# Antibody variants against a DNA-binding helix-turn-helix protein

Target, a bacterial DNA-binding helix-turn-helix protein: MSSFGDKVKKLRKEKGWSQDEFASKIGVHGRHIGKYENGSTMPNSETVIKMAKVFEVSTDYLLLGEGNANPTSKIRDQALLKEFEIVDQMNDKDREVIKSLIDAFIKKGRMEQVLGK

Starting antibody Fv, with VH and VL each numbered sequentially: VH: EVQLLESGGGLVQPGGSLRLSCAASGFTFSFYVMSWVRQAPGKGLEWVSSIGGYYGNTYYADSVKGRFTISRDNSKNTLYLQMNSLRAEDTAVYYCARGPLEPVGSGYAMGVWGQGTTVTVSS VL: QAVLTQPASLSASPGASASLTCTLRSGISVGDKYIYWYQQKPGSPPQYLLRYYSDSDKQQGSGVPSRFSGSKDASANAGILLISGLQSEDEADYYCMIVHLDAKVFGGGTKLTVL

All structures and binding outcomes here were predicted by computation, not measured.

Trial 1. The variant with VH valine 104 to glutamine and VL tyrosine 34 to aspartate was predicted to bind less tightly than the starting design, which remained the current lead. VH Val104 had rested against target Tyr61, and VL Tyr34 against target Lys13 and Glu14. The variant could not be placed reliably, so lost nonpolar contact was only a possible cause.

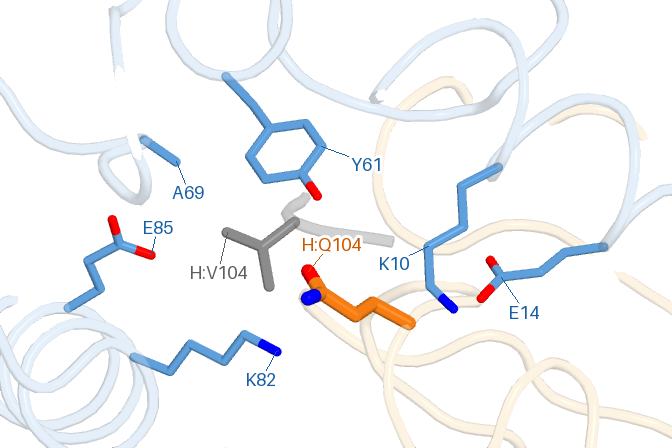
VH valine 104 (gray) to glutamine (orange), with target residues in blue, including Tyr61, Lys82 and Glu85. In every panel, a dashed line is a polar contact in that particular model; the discussion ignores those that don't recur across predictions.

Trial 2. With VH tyrosine 59 to proline and VL aspartate 57 to asparagine, the predicted hold on the target loosened. VH Tyr59 had hydrogen-bonded to target Glu56, and VL Asp57 had formed salt bridges with target Lys10 and Lys13. No dependable pose emerged, though losing either the hydroxyl or the charge could have mattered. Both edits were dropped.

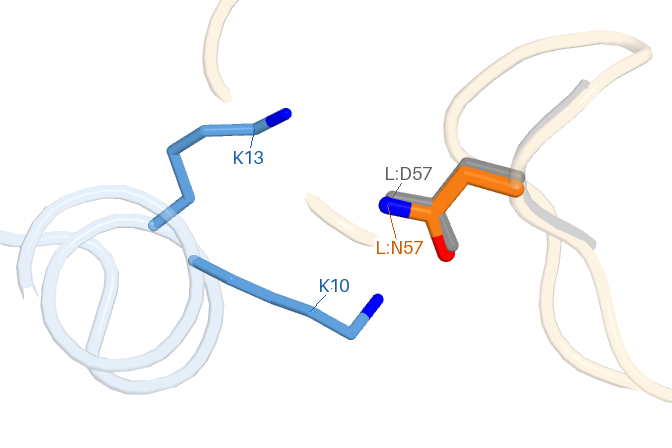
VL aspartate 57 to asparagine, with target Lys10 and Lys13.

Trial 3. The VH glutamate 102 to valine variant was about equal to the current lead in predicted binding and was not kept. The glutamate had lain against the like-charged target Glu56, whereas valine only grazed target Val57 in a shifted pose. Relief from repulsion may have been offset by lost contact.

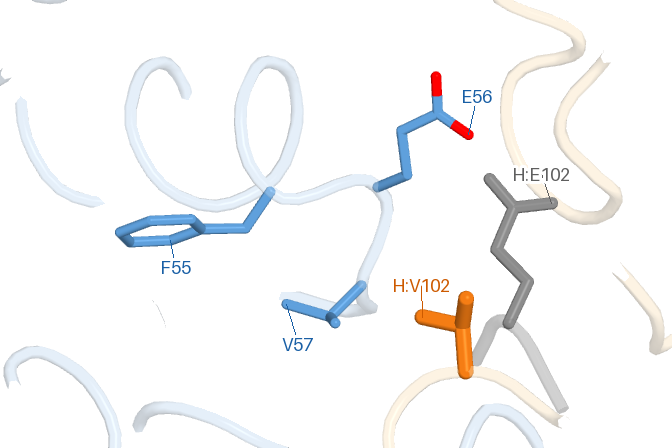
VH glutamate 102 to valine, with target Phe55, Glu56 and Val57.

Trial 4. Much tighter binding was computed for VH valine 33 to arginine with VL leucine 101 to serine, and this variant became the current lead. In CDR-H1, valine had made no stable contact, but arginine formed a salt bridge with target Glu56 and hydrogen bonds to the backbone of target Phe55 and Glu56. In CDR-L3, leucine had only brushed target Glu21, while serine hydrogen-bonded to it and paired backbone to backbone with target Gly16. As the pose shifted, VH Tyr59 and VL Asp102 gained hydrogen bonds to target Lys15. Both edits plausibly suited these polar patches, but their contributions could not be separated.

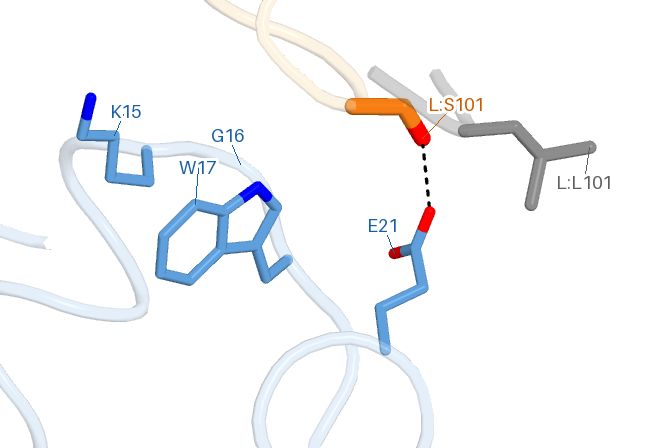
VL leucine 101 to serine, with target Lys15, Gly16, Trp17 and Glu21.

Trial 5. The VL tyrosine 34 to phenylalanine variant was predicted to bind more tightly than the current lead and replaced it. Both rings lay against target Lys10, Lys13 and Glu14, and VL Val99 gained contact with target Glu14. A ring without the hydroxyl may have fitted better against the nonpolar stems of these charged side chains.

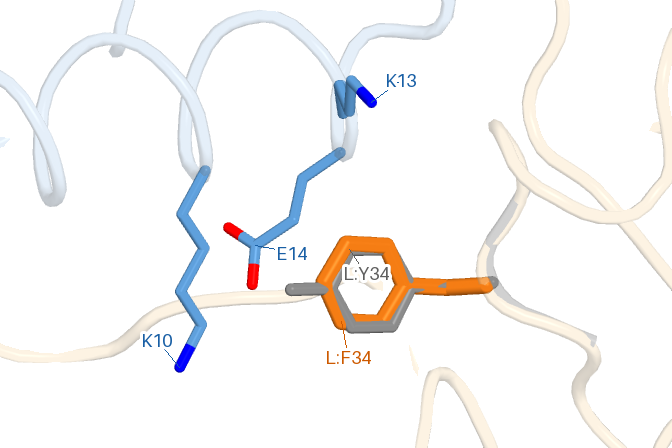
VL tyrosine 34 to phenylalanine, with target Lys10, Lys13 and Glu14.

Trial 6. With VH tyrosine 59 to glutamine and VH proline 103 to isoleucine, the modelled hold loosened, and neither edit was kept. The CDR-H2 tyrosine had hydrogen-bonded to target Lys15 and Glu56, while glutamine scarcely reached the latter. Isoleucine retained proline's backbone pairing with target Ser58 and added one with target Glu56. Losing the tyrosine therefore seemed the likelier cause, although it was not tested alone.

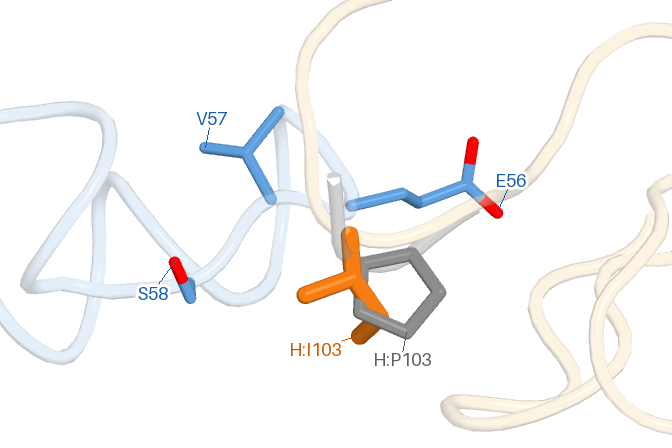
VH proline 103 to isoleucine, with target Glu56, Val57 and Ser58.

Trial 7. The variant with VH tyrosine 32 to histidine and VH proline 103 to valine was much like the current lead in predicted binding and was set aside. Neither residue at VH 32 engaged the target consistently. Valine kept the backbone pairing with target Ser58 and, having the amide hydrogen that proline lacks, could form another with target Glu56, to no evident benefit.

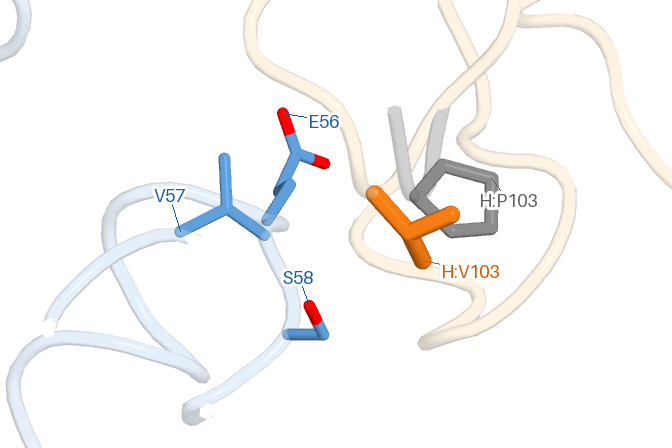
VH proline 103 to valine, with target Glu56, Val57 and Ser58.

Trial 8. Far weaker binding was computed for VL aspartate 32 to glutamine, which was discarded. The CDR-L1 aspartate had formed a salt bridge with target Lys13, which neutral glutamine merely skimmed. The pose moved, and VH Tyr59 lost its hydrogen bond to target Lys15. VL Asp57 picked up a bridge to target Lys13 but apparently could not compensate, suggesting that the placement of the charge mattered.

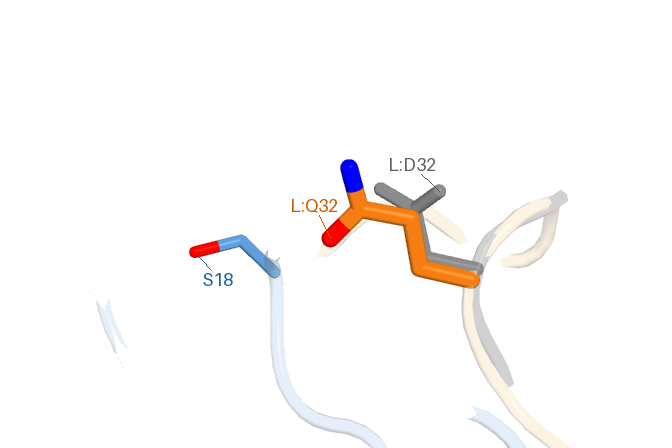
VL aspartate 32 to glutamine, with target Ser18.

Trial 9. With VH glutamate 102 to valine, now made on the current lead, the predicted hold was essentially unchanged, and the edit was left out. Valine removed the like-charge pairing with target Glu56 but found no steady partner, and VH Tyr55 lost its contacts with target Val57. The gains and losses may have cancelled.

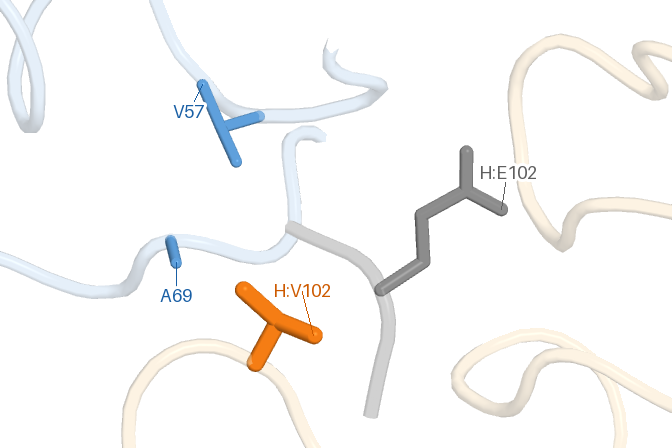
VH glutamate 102 to valine, with target Val57 and Ala69.

Trial 10. The VH tyrosine 108 to leucine variant was a weaker predicted binder than the current lead and was dropped. The CDR-H3 tyrosine had covered target Glu14 and Lys15 and hydrogen-bonded to the lysine. Leucine, shorter and without a hydroxyl, made only glancing contact with target Glu14. Hydrophobic character alone seemed insufficient here.

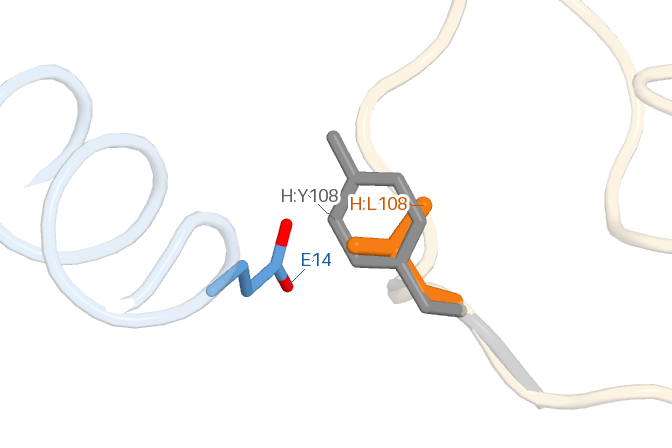
VH tyrosine 108 to leucine, with target Glu14.

Trial 11. Roughly unaltered binding was computed for VH proline 103 to histidine with VL serine 101 to arginine, so the current lead stood. Histidine paired through its backbone with target Glu56 as well as Ser58. Arginine kept serine's backbone bonds to target Lys15 and Gly16 and replaced its hydrogen bond to target Glu21 with a salt bridge. Reliance on backbone contacts may explain why these bulkier residues were tolerated.

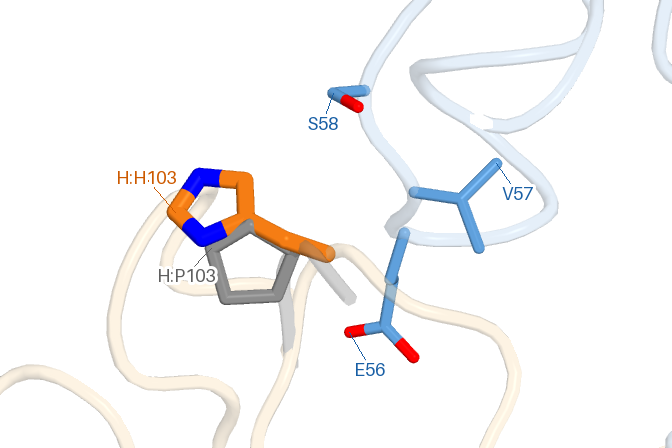
VH proline 103 to histidine, with target Glu56, Val57 and Ser58.

Trial 12. The VL phenylalanine 34 to valine variant was predicted to bind far less tightly than the current lead, so phenylalanine stayed. The ring had spanned target Lys10, Lys13 and Glu14, but valine reached only the glutamate. In the altered pose, VH Tyr59 and VH Tyr108 also lost contacts. A broad ring probably helped seat the antibody on this helix.

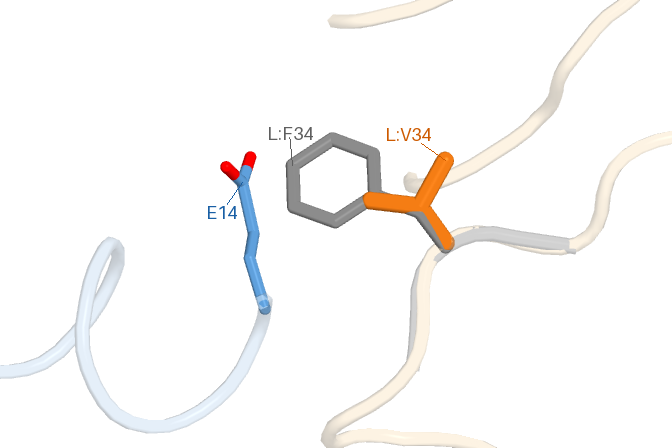
VL phenylalanine 34 to valine, with target Glu14.

Trial 13. With VH threonine 28 to asparagine, the modelled hold stayed about the same, and the edit was not carried forward. Neither residue at this CDR-H1 position made lasting contact with the target, which probably explained the indifference.

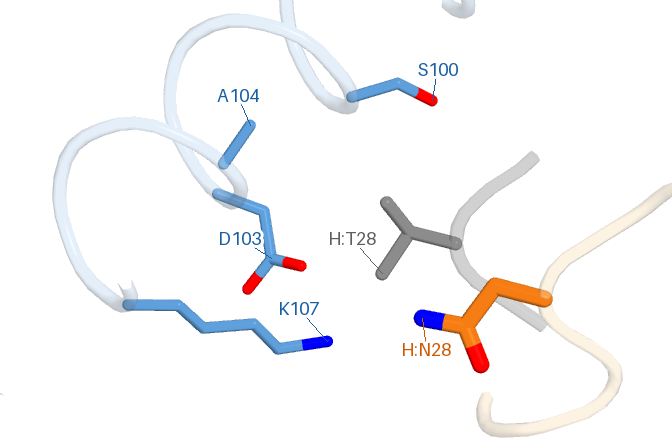
VH threonine 28 to asparagine, with target Ser100, Asp103, Ala104 and Lys107.

Trial 14. The VH proline 103 to alanine variant was comparable to the current lead in predicted binding and was not adopted. Alanine kept the backbone pairing with target Ser58 and added one with target Glu56, as the larger replacements had. Made alone, this edit supported the inference that the side chain here mattered little.

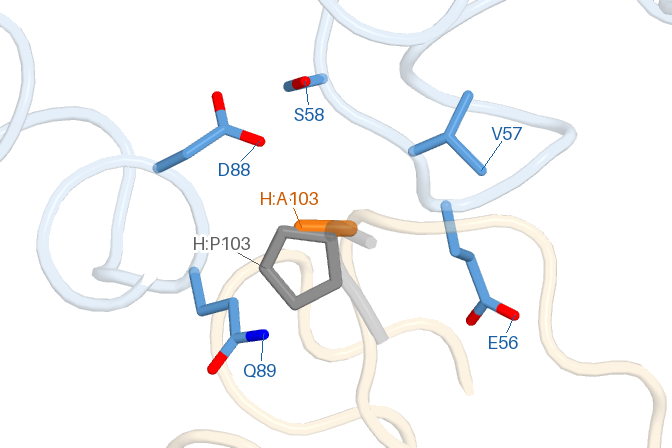
VH proline 103 to alanine, with target residues including Glu56, Val57 and Ser58.

Trial 15. Weaker binding was computed for VL valine 99 to alanine, which was rejected. The CDR-L3 valine had nestled against target Glu14 and Lys15, whereas alanine touched them only lightly. The pose shifted, and VH Tyr55 and VH Tyr59 lost hydrogen bonds. Valine's extra bulk may have filled space that steadied the wider interface.

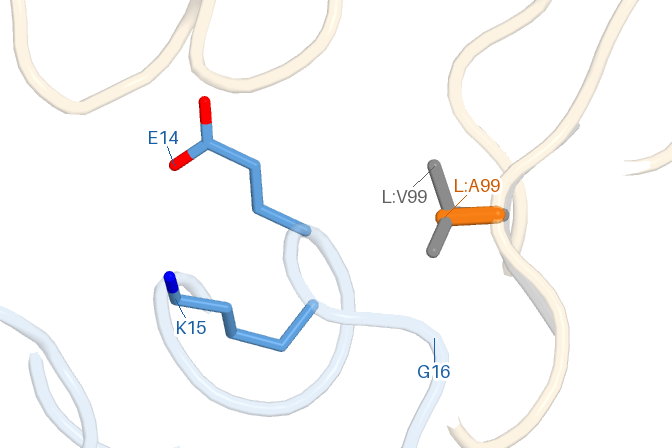
VL valine 99 to alanine, with target Glu14, Lys15 and Gly16.

Trial 16. Binding was computed to be about the same for VH serine 106 to glycine, and serine was retained. Both residues only brushed target Glu14, so the serine hydroxyl apparently contributed little at this CDR-H3 position.

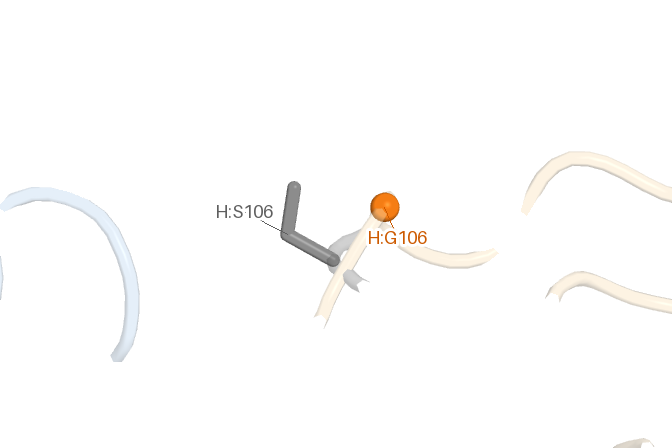
VH serine 106 to glycine, with no target residue near enough to be drawn.

Trial 17. The variant with VH tyrosine 54 to arginine and VL lysine 33 to tyrosine was predicted to bind more tightly and became the current lead. In CDR-H2, tyrosine had lacked a stable contact, while arginine lay along target Val57 and Ser58. Both residues at VL 33 only grazed target Gly16. With the pose shifted, VH Asn57 gained a backbone hydrogen bond to target Glu56, and VH Tyr55 lost some packing. Arginine's flexible reach may have suited this target loop, but neither edit was tested alone.

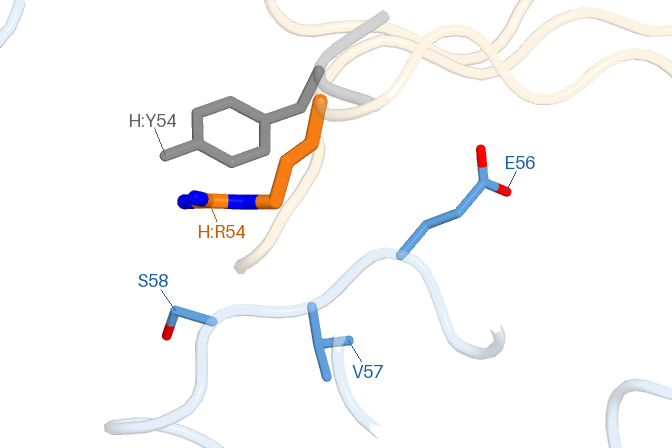
VH tyrosine 54 to arginine, with target Glu56, Val57 and Ser58.

The best design overall came from trial 17 and was predicted to bind far more tightly than the start. It carried the edits to VH Arg33 and Arg54 and to VL Tyr33, Phe34 and Ser101.

Final sequence: VH: EVQLLESGGGLVQPGGSLRLSCAASGFTFSFYRMSWVRQAPGKGLEWVSSIGGRYGNTYYADSVKGRFTISRDNSKNTLYLQMNSLRAEDTAVYYCARGPLEPVGSGYAMGVWGQGTTVTVSS VL: QAVLTQPASLSASPGASASLTCTLRSGISVGDYFIYWYQQKPGSPPQYLLRYYSDSDKQQGSGVPSRFSGSKDASANAGILLISGLQSEDEADYYCMIVHSDAKVFGGGTKLTVL

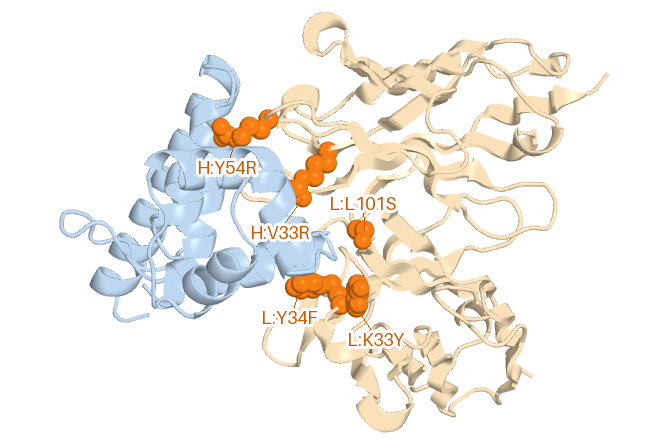
The whole final complex, with the target pale blue, the binder pale orange and the side chains that differ from the start as orange spheres.

Along the target helix from Lys10 to Lys15, the predictions favored close packing bordered by complementary charges. The preferred residues were phenylalanine at VL 34, valine at VL 99, tyrosine at VH 108 and probably VH 59, and aspartate at VL 32 facing target Lys13. In the final model, VL Asp57, Arg51 and Asp102 supplied further salt bridges.

Around the target loops, they favored designs with arginine at VH 33 and VH 54, reaching target Phe55 to Ser58, and a polar residue at VL 101 able to engage target Glu21. Those preferences all rested on paired edits. The edits at VH 28, 32, 102, 103 and 106 offered no clear predicted gain. The changes to avoid were shrinking VL 34 or VL 99, neutralizing VL 32, and giving up the VH tyrosines that hydrogen-bonded to target Lys15.